# A nanobody against ComGD from Lentilactobacillus farraginis

A tyrosine on one strand of the competence protein ComGD lay at the middle of the modelled site, with a proline and further aromatic rings nearby, a polar loop on one side and a pair of arginines on the other. All structures and binding effects described here came from prediction, with none measured at the bench.

Target: MLFLMAYLFLEGITFDWHAQTVAQTQLNILKNQPNKLKRICDKQTYNQIRKARQIKLSFTTDNQGGSGIAYYPAKINHSKYYGITLKINSEIPTKFTLVRIRYFGKH

Starting nanobody: EVQLVESGGGLVQAGGSLRLFCAASGFTLGNGPVAWLRQAPGKRREWVALIIHGGLADYADSVKDRFTISRDNAKNTVSLQMNSLKPEDTAIYFCARRISRGHRLWGQGTQVTVSS

Modelled complex:
């Protein structure tokens, strides 16, 4: 009981940082797996990621999602906005899977 | 003191349209992010749309091309235009905005009911 309550408290504080870390890690892997990367990106986002020498993902808000997903507007390499969708696979412990990156708005 | 109030909900037949409004009082929405979410009976609250600075917007796949989020800074509001409504769009719709670190403000919601 007490240890579970402490876990849930700490996870609540670190939720967005944990999501960003997982998204960054999974994107670094997917950058070198073009077929899998195509499945989660629109064409413009795919081309941008494949072109870059390295990828730095920066979430710009707290979690905006719901219904078993986490959603973040983010910048990639300090440029333009992208919508990042993570599936929440488990809540105890919290686990995420990066499932979608979509170019945000006009360009 | 500070609050968000949703309005514009109602009963509409499938294929119809509604426009929802999210009005802020006690603070200015400005160019900060505002989200719309919805909760159908017996389900968890799901993300619908987000608007950020510059009028940039994104949508859940289930509503993309049917819903449009927009901002009116003069009226301190965000709106959600909902077209081609389906019975599965029936839900309580909420707007949400972070007002400080770790504190996300919600409205009380507006009911949208789409009859077949």
């Amino acid at each position: 009981m007490l240890f579970l309550m402490a876990y849930l408290f700490l996870e609540g504080i670190t939720f967005d940082w944990h999501a960003q870390t997982v998204a960054q890690t999974q994107l670094n892997i997917l950058k070198n797996q073009p077929n899998k990367l195509k499945r989660i990106c629109d064409k413009q986002t795919y081309n941008q990621i494949r072109k870059a020498r390295q990828i730095k993902l920066s979430f710009t808000t707290d979690n905006q999602g719901g219904s078993g997903i986490a959603y973040y507007p983010a910048k990639i390499n300090h440029s333009k906005y992208y919508g990042i969708t993570l599936k929440i696979n488990s809540e105890i412990p919290t686990k995420f899977t990066l499932v979608r990156i979509r170019y945000f708005g006009k360009h | 003191e500070v609050q968000l109030v949703e309005s514009g909900g109602g009963l509409v037949q499938a294929g119809g349209s509604l426009r929802l409004f999210c009005a802020a009082s006690g603070f200015t929405l400005g160019n900060g992010p505002v989200a719309w979410l919805r909760q159908a009976p017996g389900k968890r609250r799901e993300w619908v749309a987000l608007i950020i600075h510059g009028g940039l917007a994104d949508y859940a796949d289930s509503v993309k091309d049917r819903f449009t989020i927009s901002r009116d800074n003069a009226k301190n509001t965000v709106s959600l235009q909902m077209n081609s409504l389906k019975p599965e769009d029936t839900a309580i719709y909420f707007c949400a905005r972070r007002i400080s670190r770790g504190h996300r403000l919600w409205g009380q919601g507006t009911q949208v009911t789409v009859s077949s």

Numbering runs sequentially along each chain, without an antibody scheme. That tyrosine, target Y71, was flanked by the binder's W47, L50 and D58. CDR2 extended over target P73, Y81 and F104, while CDR3 met the loop carrying target D62 and Q64. Each step made substitutions in the best binder so far, called the parent sequence.

## CDR2 and CDR3 around target Y71 and Q64

The first step combined L to F at position 50 with R to H at position 104, and greatly underperformed in silico. No reliable complex emerged. L50 had rested against target Q64, Y71 and P73, and binder R104 had hydrogen-bonded to target Q64. A ring may have crowded the first site, or histidine fallen short at the second.

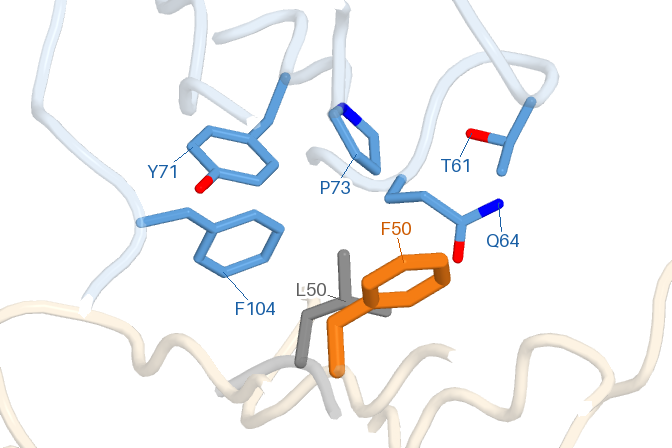
L to F at position 50 near target Q64, Y71 and P73, with the old side chain gray, the new one orange and target residues blue. Dashes in these pictures mark polar contacts in a single prediction; the description keeps to bonds found in a majority of the models.

D to Q at position 58, with R to Y at position 104, was predicted to diminish binding sharply. The model could not settle on a placement. Binder D58 had hydrogen-bonded to target Y71 and formed a salt bridge with target R102, a charge pairing that glutamine cannot supply.

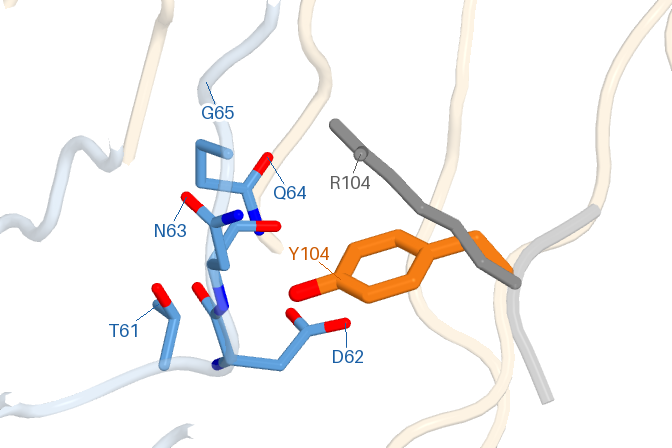
R to Y at position 104, overlaid on the earlier pose beside target D62, N63 and Q64.

With A to S at position 57 and D to V at position 58, the nanobody was far less likely to bind, by the model. Its orientation was again uncertain. A57 had only grazed target F104 and G105, so suspicion fell mainly on valine, which lacks the aspartate's charge and hydrogen-bonding atoms.

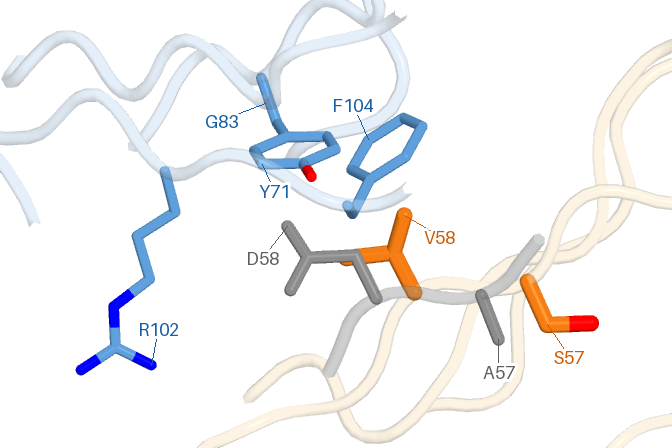
D to V at position 58 and A to S at position 57, near target Y71, R102 and F104.

Next, L to Y at position 50 and D to T at position 58 underperformed badly in silico. There was no trustworthy pose to inspect, but both substitutions bordered target Y71, one adding bulk and the other removing charge.

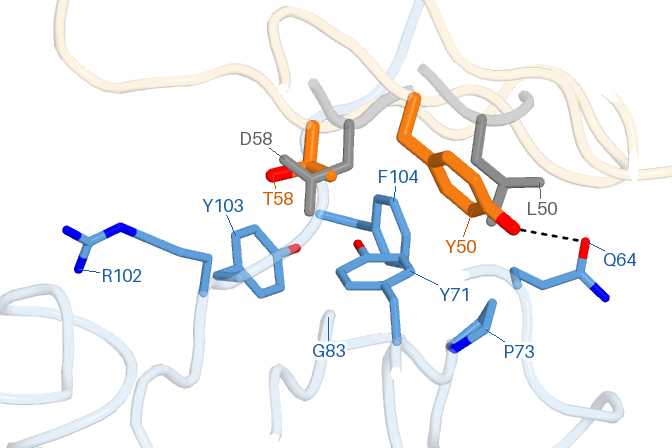
L to Y at position 50 and D to T at position 58, around target Y71, P73 and R102.

Pairing A to L at position 57 with D to S at position 58 was also predicted to diminish binding severely, and left the complex unresolved. Serine, like threonine, can hydrogen-bond but cannot balance target R102. The carboxylate probably mattered, although it was never replaced alone.

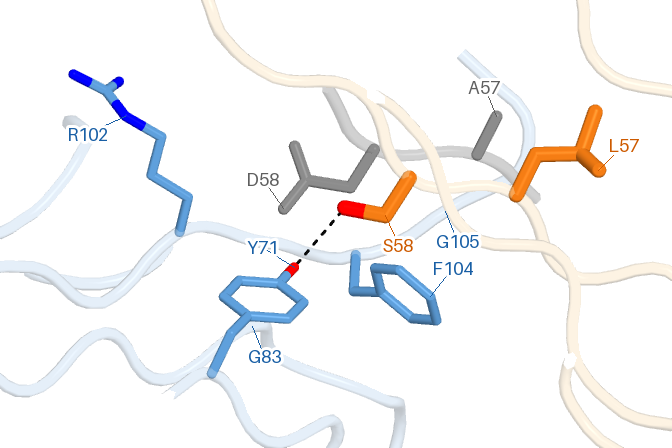
D to S at position 58 and A to L at position 57, near target Y71, R102 and F104.

## The target's D62 loop and C-terminal tail

G to N at position 54 and R to E at position 98 strongly outperformed the start in silico, and became the parent sequence. N54 merely brushed target Y81. Where R98 had simply leaned on target D62, E98 also reached T61 and hydrogen-bonded to Q64 and the backbone of D62, despite the like charges. Binder R101 gained a salt bridge to that aspartate, and binder G102 a backbone hydrogen bond. This suggested a better seating of CDR3 as a whole.

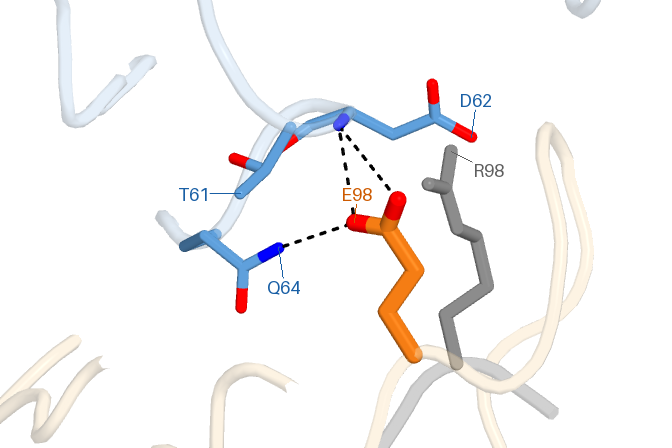
R to E at position 98, beside target T61, D62 and Q64.

A to Y at position 57 plus R to P at position 101 made binding much less likely, by the model. The tyrosine reached the target's tail, G105 to H107, which alanine had not. Proline, however, lay against target F9 and I13 with no bridge to D62, and binder E98 lost its hydrogen bonds. The tail contacts apparently could not compensate.

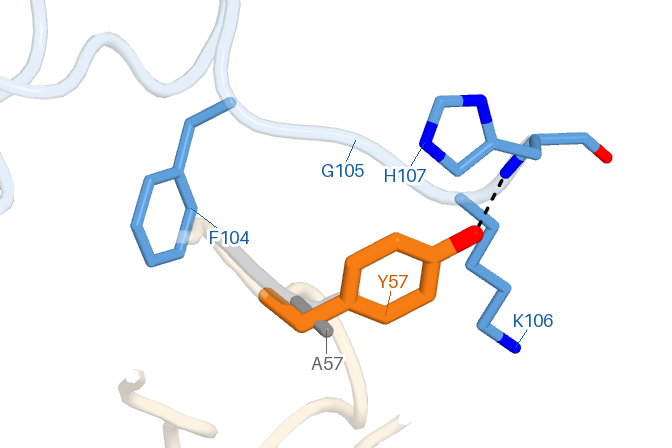
A to Y at position 57, alongside target F104 to H107.

When P to A at position 33 accompanied A to Y at position 57, the variant heavily underperformed in silico. Y57 hydrogen-bonded to the backbone of target K106 and H107, but A33 retained little of the proline's contact with target T61. Binder E98 and R104 each lost a bond to the loop's backbone, so the tyrosine may have shifted the nanobody unfavorably.

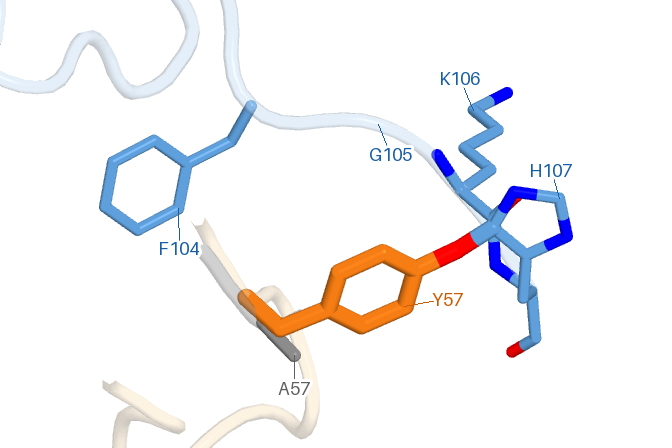
A to Y at position 57, with target G105, K106 and H107.

## The aromatic patch and the CDR3 loop

L to Y at position 50 and G to N at position 102 were predicted to diminish binding greatly. Binder N102 preserved the backbone bond to target D62, and Y50 added target F104 to the leucine's partners. Yet binder P33, I52 and L56 lost contact with target T61, P73 and Y81, respectively, as though the ring had propped the surfaces apart.

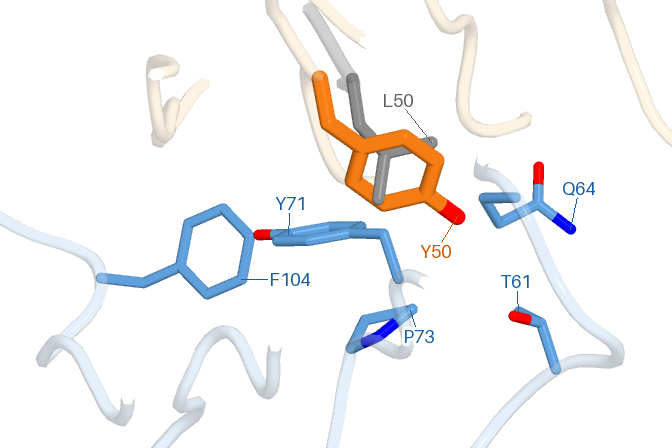
L to Y at position 50, among target Q64, Y71, P73 and F104.

The model judged I to Y at position 52 with G to E at position 102 far less likely to bind. It found no dependable arrangement. I52 had nestled among target P73, Y81 and F104, where tyrosine may have been too large, and the glutamate put an acid at a position that had bonded to target D62.

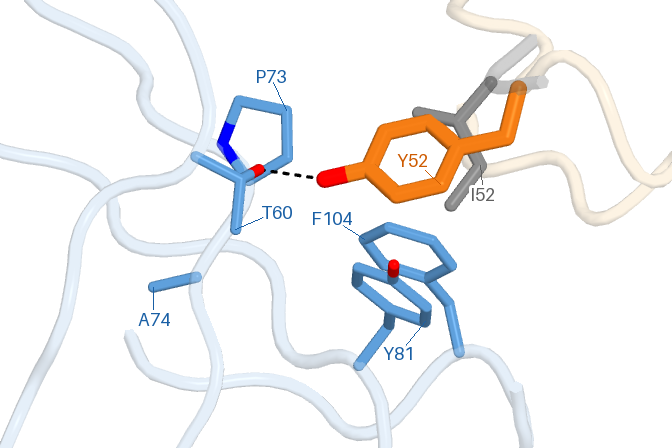
I to Y at position 52, near target P73, Y81 and F104.

G to D at position 55, together with E back to R at position 98, underperformed the parent sequence in silico. Position 55 made no lasting contact either way. R98 formed a salt bridge with target D62, but binder R101 and G102 lost their bonds to it. The arginine may have competed with its own neighbors for the aspartate.

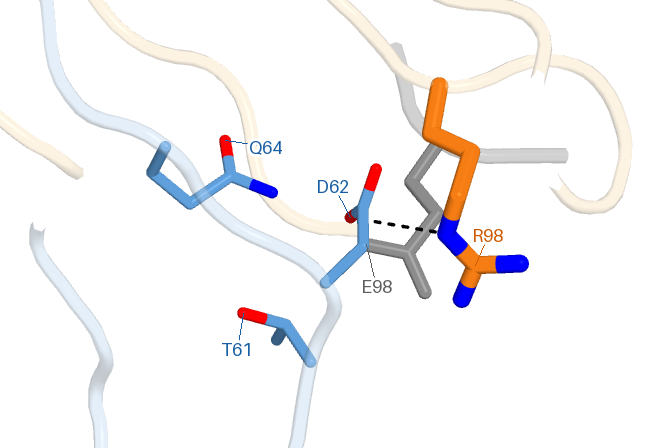
E to R at position 98, facing target T61, D62 and Q64.

A large predicted loss of binding followed S to N at position 100 and R to Q at position 104. The docking became unreliable. Binder S100 had hardly met target D62, whereas binder R104 had lain along target Q64 and bonded to the backbone of N63, making the shorter, neutral glutamine the likelier cause.

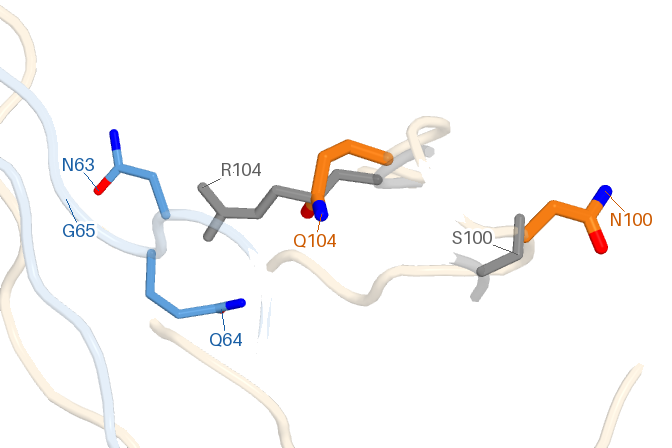
R to Q at position 104 and S to N at position 100, overlaid on the earlier pose by target N63, Q64 and G65.

L to K at position 56 and E to N at position 98 left predicted binding about level, and the parent sequence was retained. Lysine gave up the leucine's contacts with target Y81 and F104. N98 hydrogen-bonded to target D62 and the backbone of N63, while binder R101 moved from its salt bridge toward target F9 and I13. Gains and losses may have cancelled, but neither L56 nor an acid at 98 appeared indispensable.

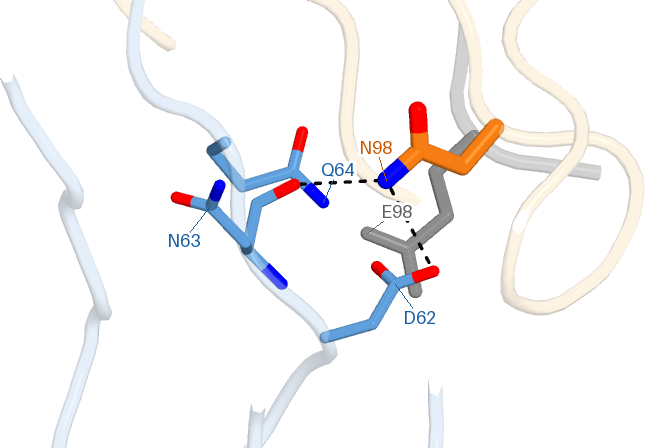
E to N at position 98 near target D62, N63 and Q64, with the old binder overlaid on the new pose.

## CDR2's outer edge and the arginines of CDR3

L to I at position 56 with Y to R at position 59 was predicted to diminish binding. Isoleucine kept the contacts with target Y81 and F104. R59 kept the tyrosine's backbone bond to target R102 but brought a positive charge close to it, so repulsion was a plausible explanation.

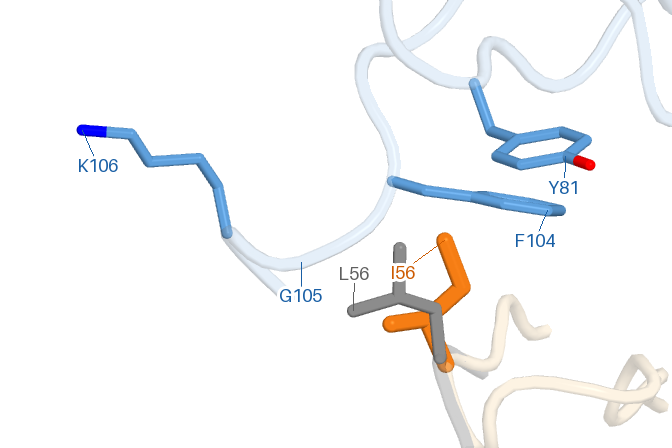
L to I at position 56, against target Y81 and F104.

The step carrying L to Q at position 56 and R to N at position 101 underperformed by a wide margin in silico. Q56 held target F104 but lost Y81. N101 touched target F9 instead of D62, and binder E98 and G102 lost their hydrogen bonds to the loop. Since lysine had been tolerated at 56, the missing arginine seemed more responsible.

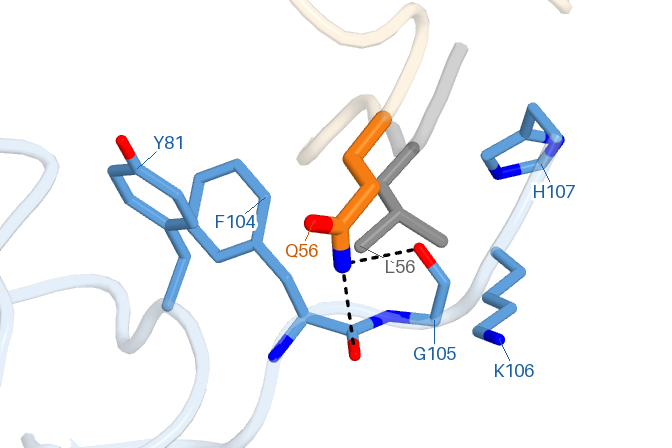
L to Q at position 56, near target Y81 and F104.

R to K at position 101 and R to L at position 104 made the nanobody much less likely to bind, by the model. No convincing complex formed. Lysine retained the charge that had paired with target D62, though not arginine's broad hydrogen-bonding head, and leucine's side chain could not bond to the backbone of target N63.

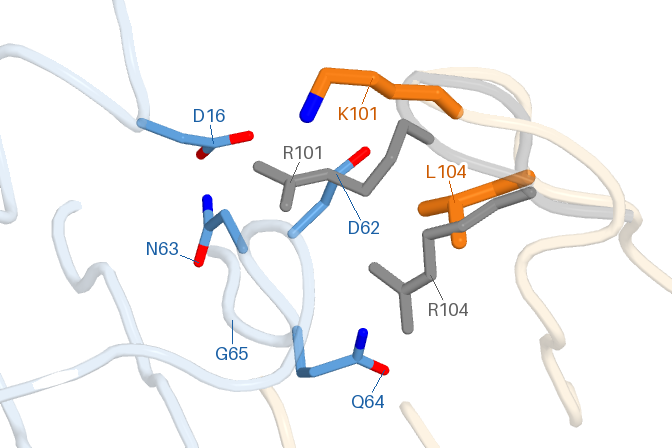
R to K at position 101 and R to L at position 104, overlaid on the earlier pose near target D62, N63 and Q64.

## The surface from target Q64 to F104

L to P at position 50 and I to L at position 52 were predicted to boost binding, and were carried forward. P50 stayed against target Q64 and Y71 while trading P73 for F104, and L52 kept all the isoleucine's partners. Binder N54 now hydrogen-bonded to target Y81, and D58 to the backbone of target G105, although some contacts, including E98's bond to the loop's backbone, lapsed. The compact pair perhaps let CDR2 settle more closely.

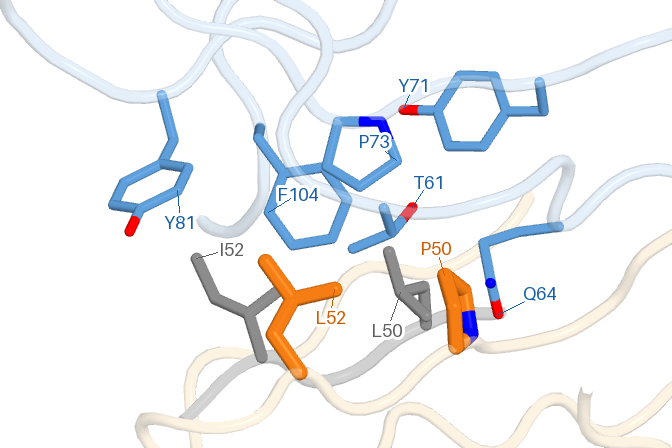
L to P at position 50 and I to L at position 52, among target Y71, P73, Y81 and F104.

A to G at position 35 with R to T at position 104 fell far behind the new parent sequence in silico. The model gave no firm placement. A35 had only skimmed target Q64, but binder R104 had bonded to the backbone of target Q64 and G65, probably beyond a threonine's reach.

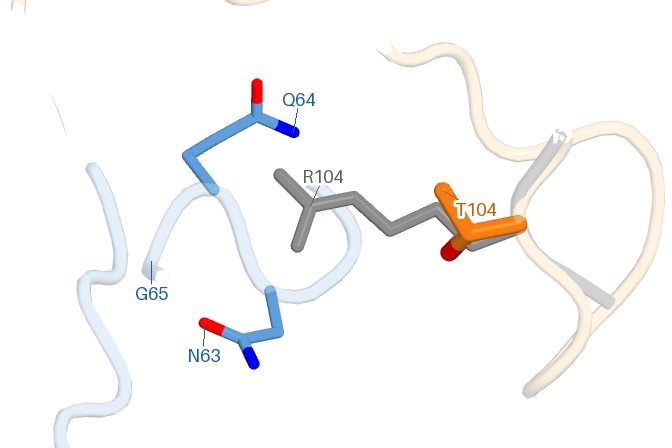
R to T at position 104, overlaid on the earlier pose beside target N63, Q64 and G65.

L to H at position 56 and Y to F at position 59 were predicted to diminish binding steeply. H56 bonded to the backbone of target F104 but left Y81, and F59 lacked the tyrosine's backbone bond to target R102. Binder H53 gained contact with target Y81, but N54 lost its bond there and P50 slipped off target Q64 and F104, suggesting a wider displacement of CDR2.

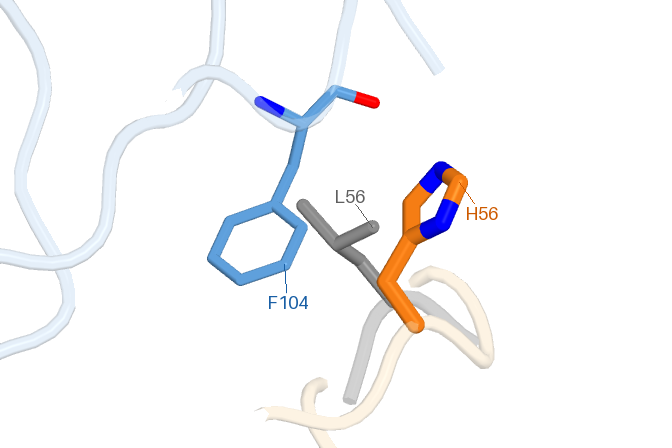
L to H at position 56 beside target F104, with the old binder overlaid on the new pose.

## The whole interface

The best design carried P50, L52, N54 and E98. It far outperformed the start in silico, with a confidently modelled interface.

Final nanobody: EVQLVESGGGLVQAGGSLRLFCAASGFTLGNGPVAWLRQAPGKRREWVAPILHNGLADYADSVKDRFTISRDNAKNTVSLQMNSLKPEDTAIYFCAREISRGHRLWGQGTQVTVSS

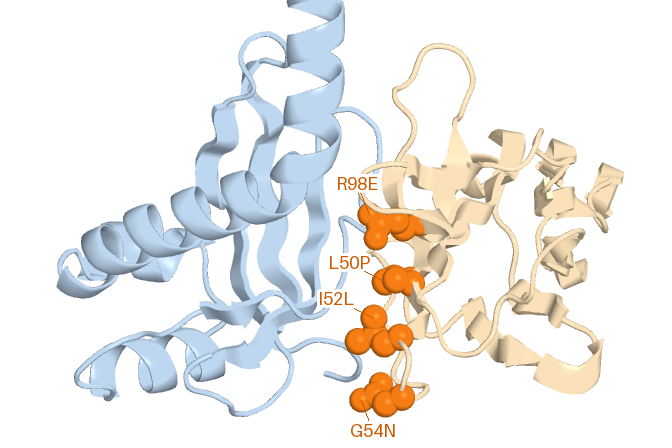
The final complex, with the target pale blue, the binder pale orange and side chains differing from the start as orange spheres.

Because substitutions came in pairs, the preferences at single positions remained inferences. Over target Y71, P73, Y81 and F104, the predictions favored compact, nonpolar side chains at binder positions 50 and 52, flanked by W47 and L56, with N54 bonding to target Y81. They favored acids at binder positions 58 and 61, facing target R102 and R100, and tyrosine at 59.

Along the target's T61 to G65 loop, they favored binder P33, glutamate or possibly asparagine at 98, and arginine at 104 to reach the backbone. Arginine was also preferred at 101, although it ended up against target I13 rather than D62. They argued against aromatic rings at binder positions 50 and 52, bulk at 57, arginine at 59 or 98, and giving up binder D58, R101 or R104.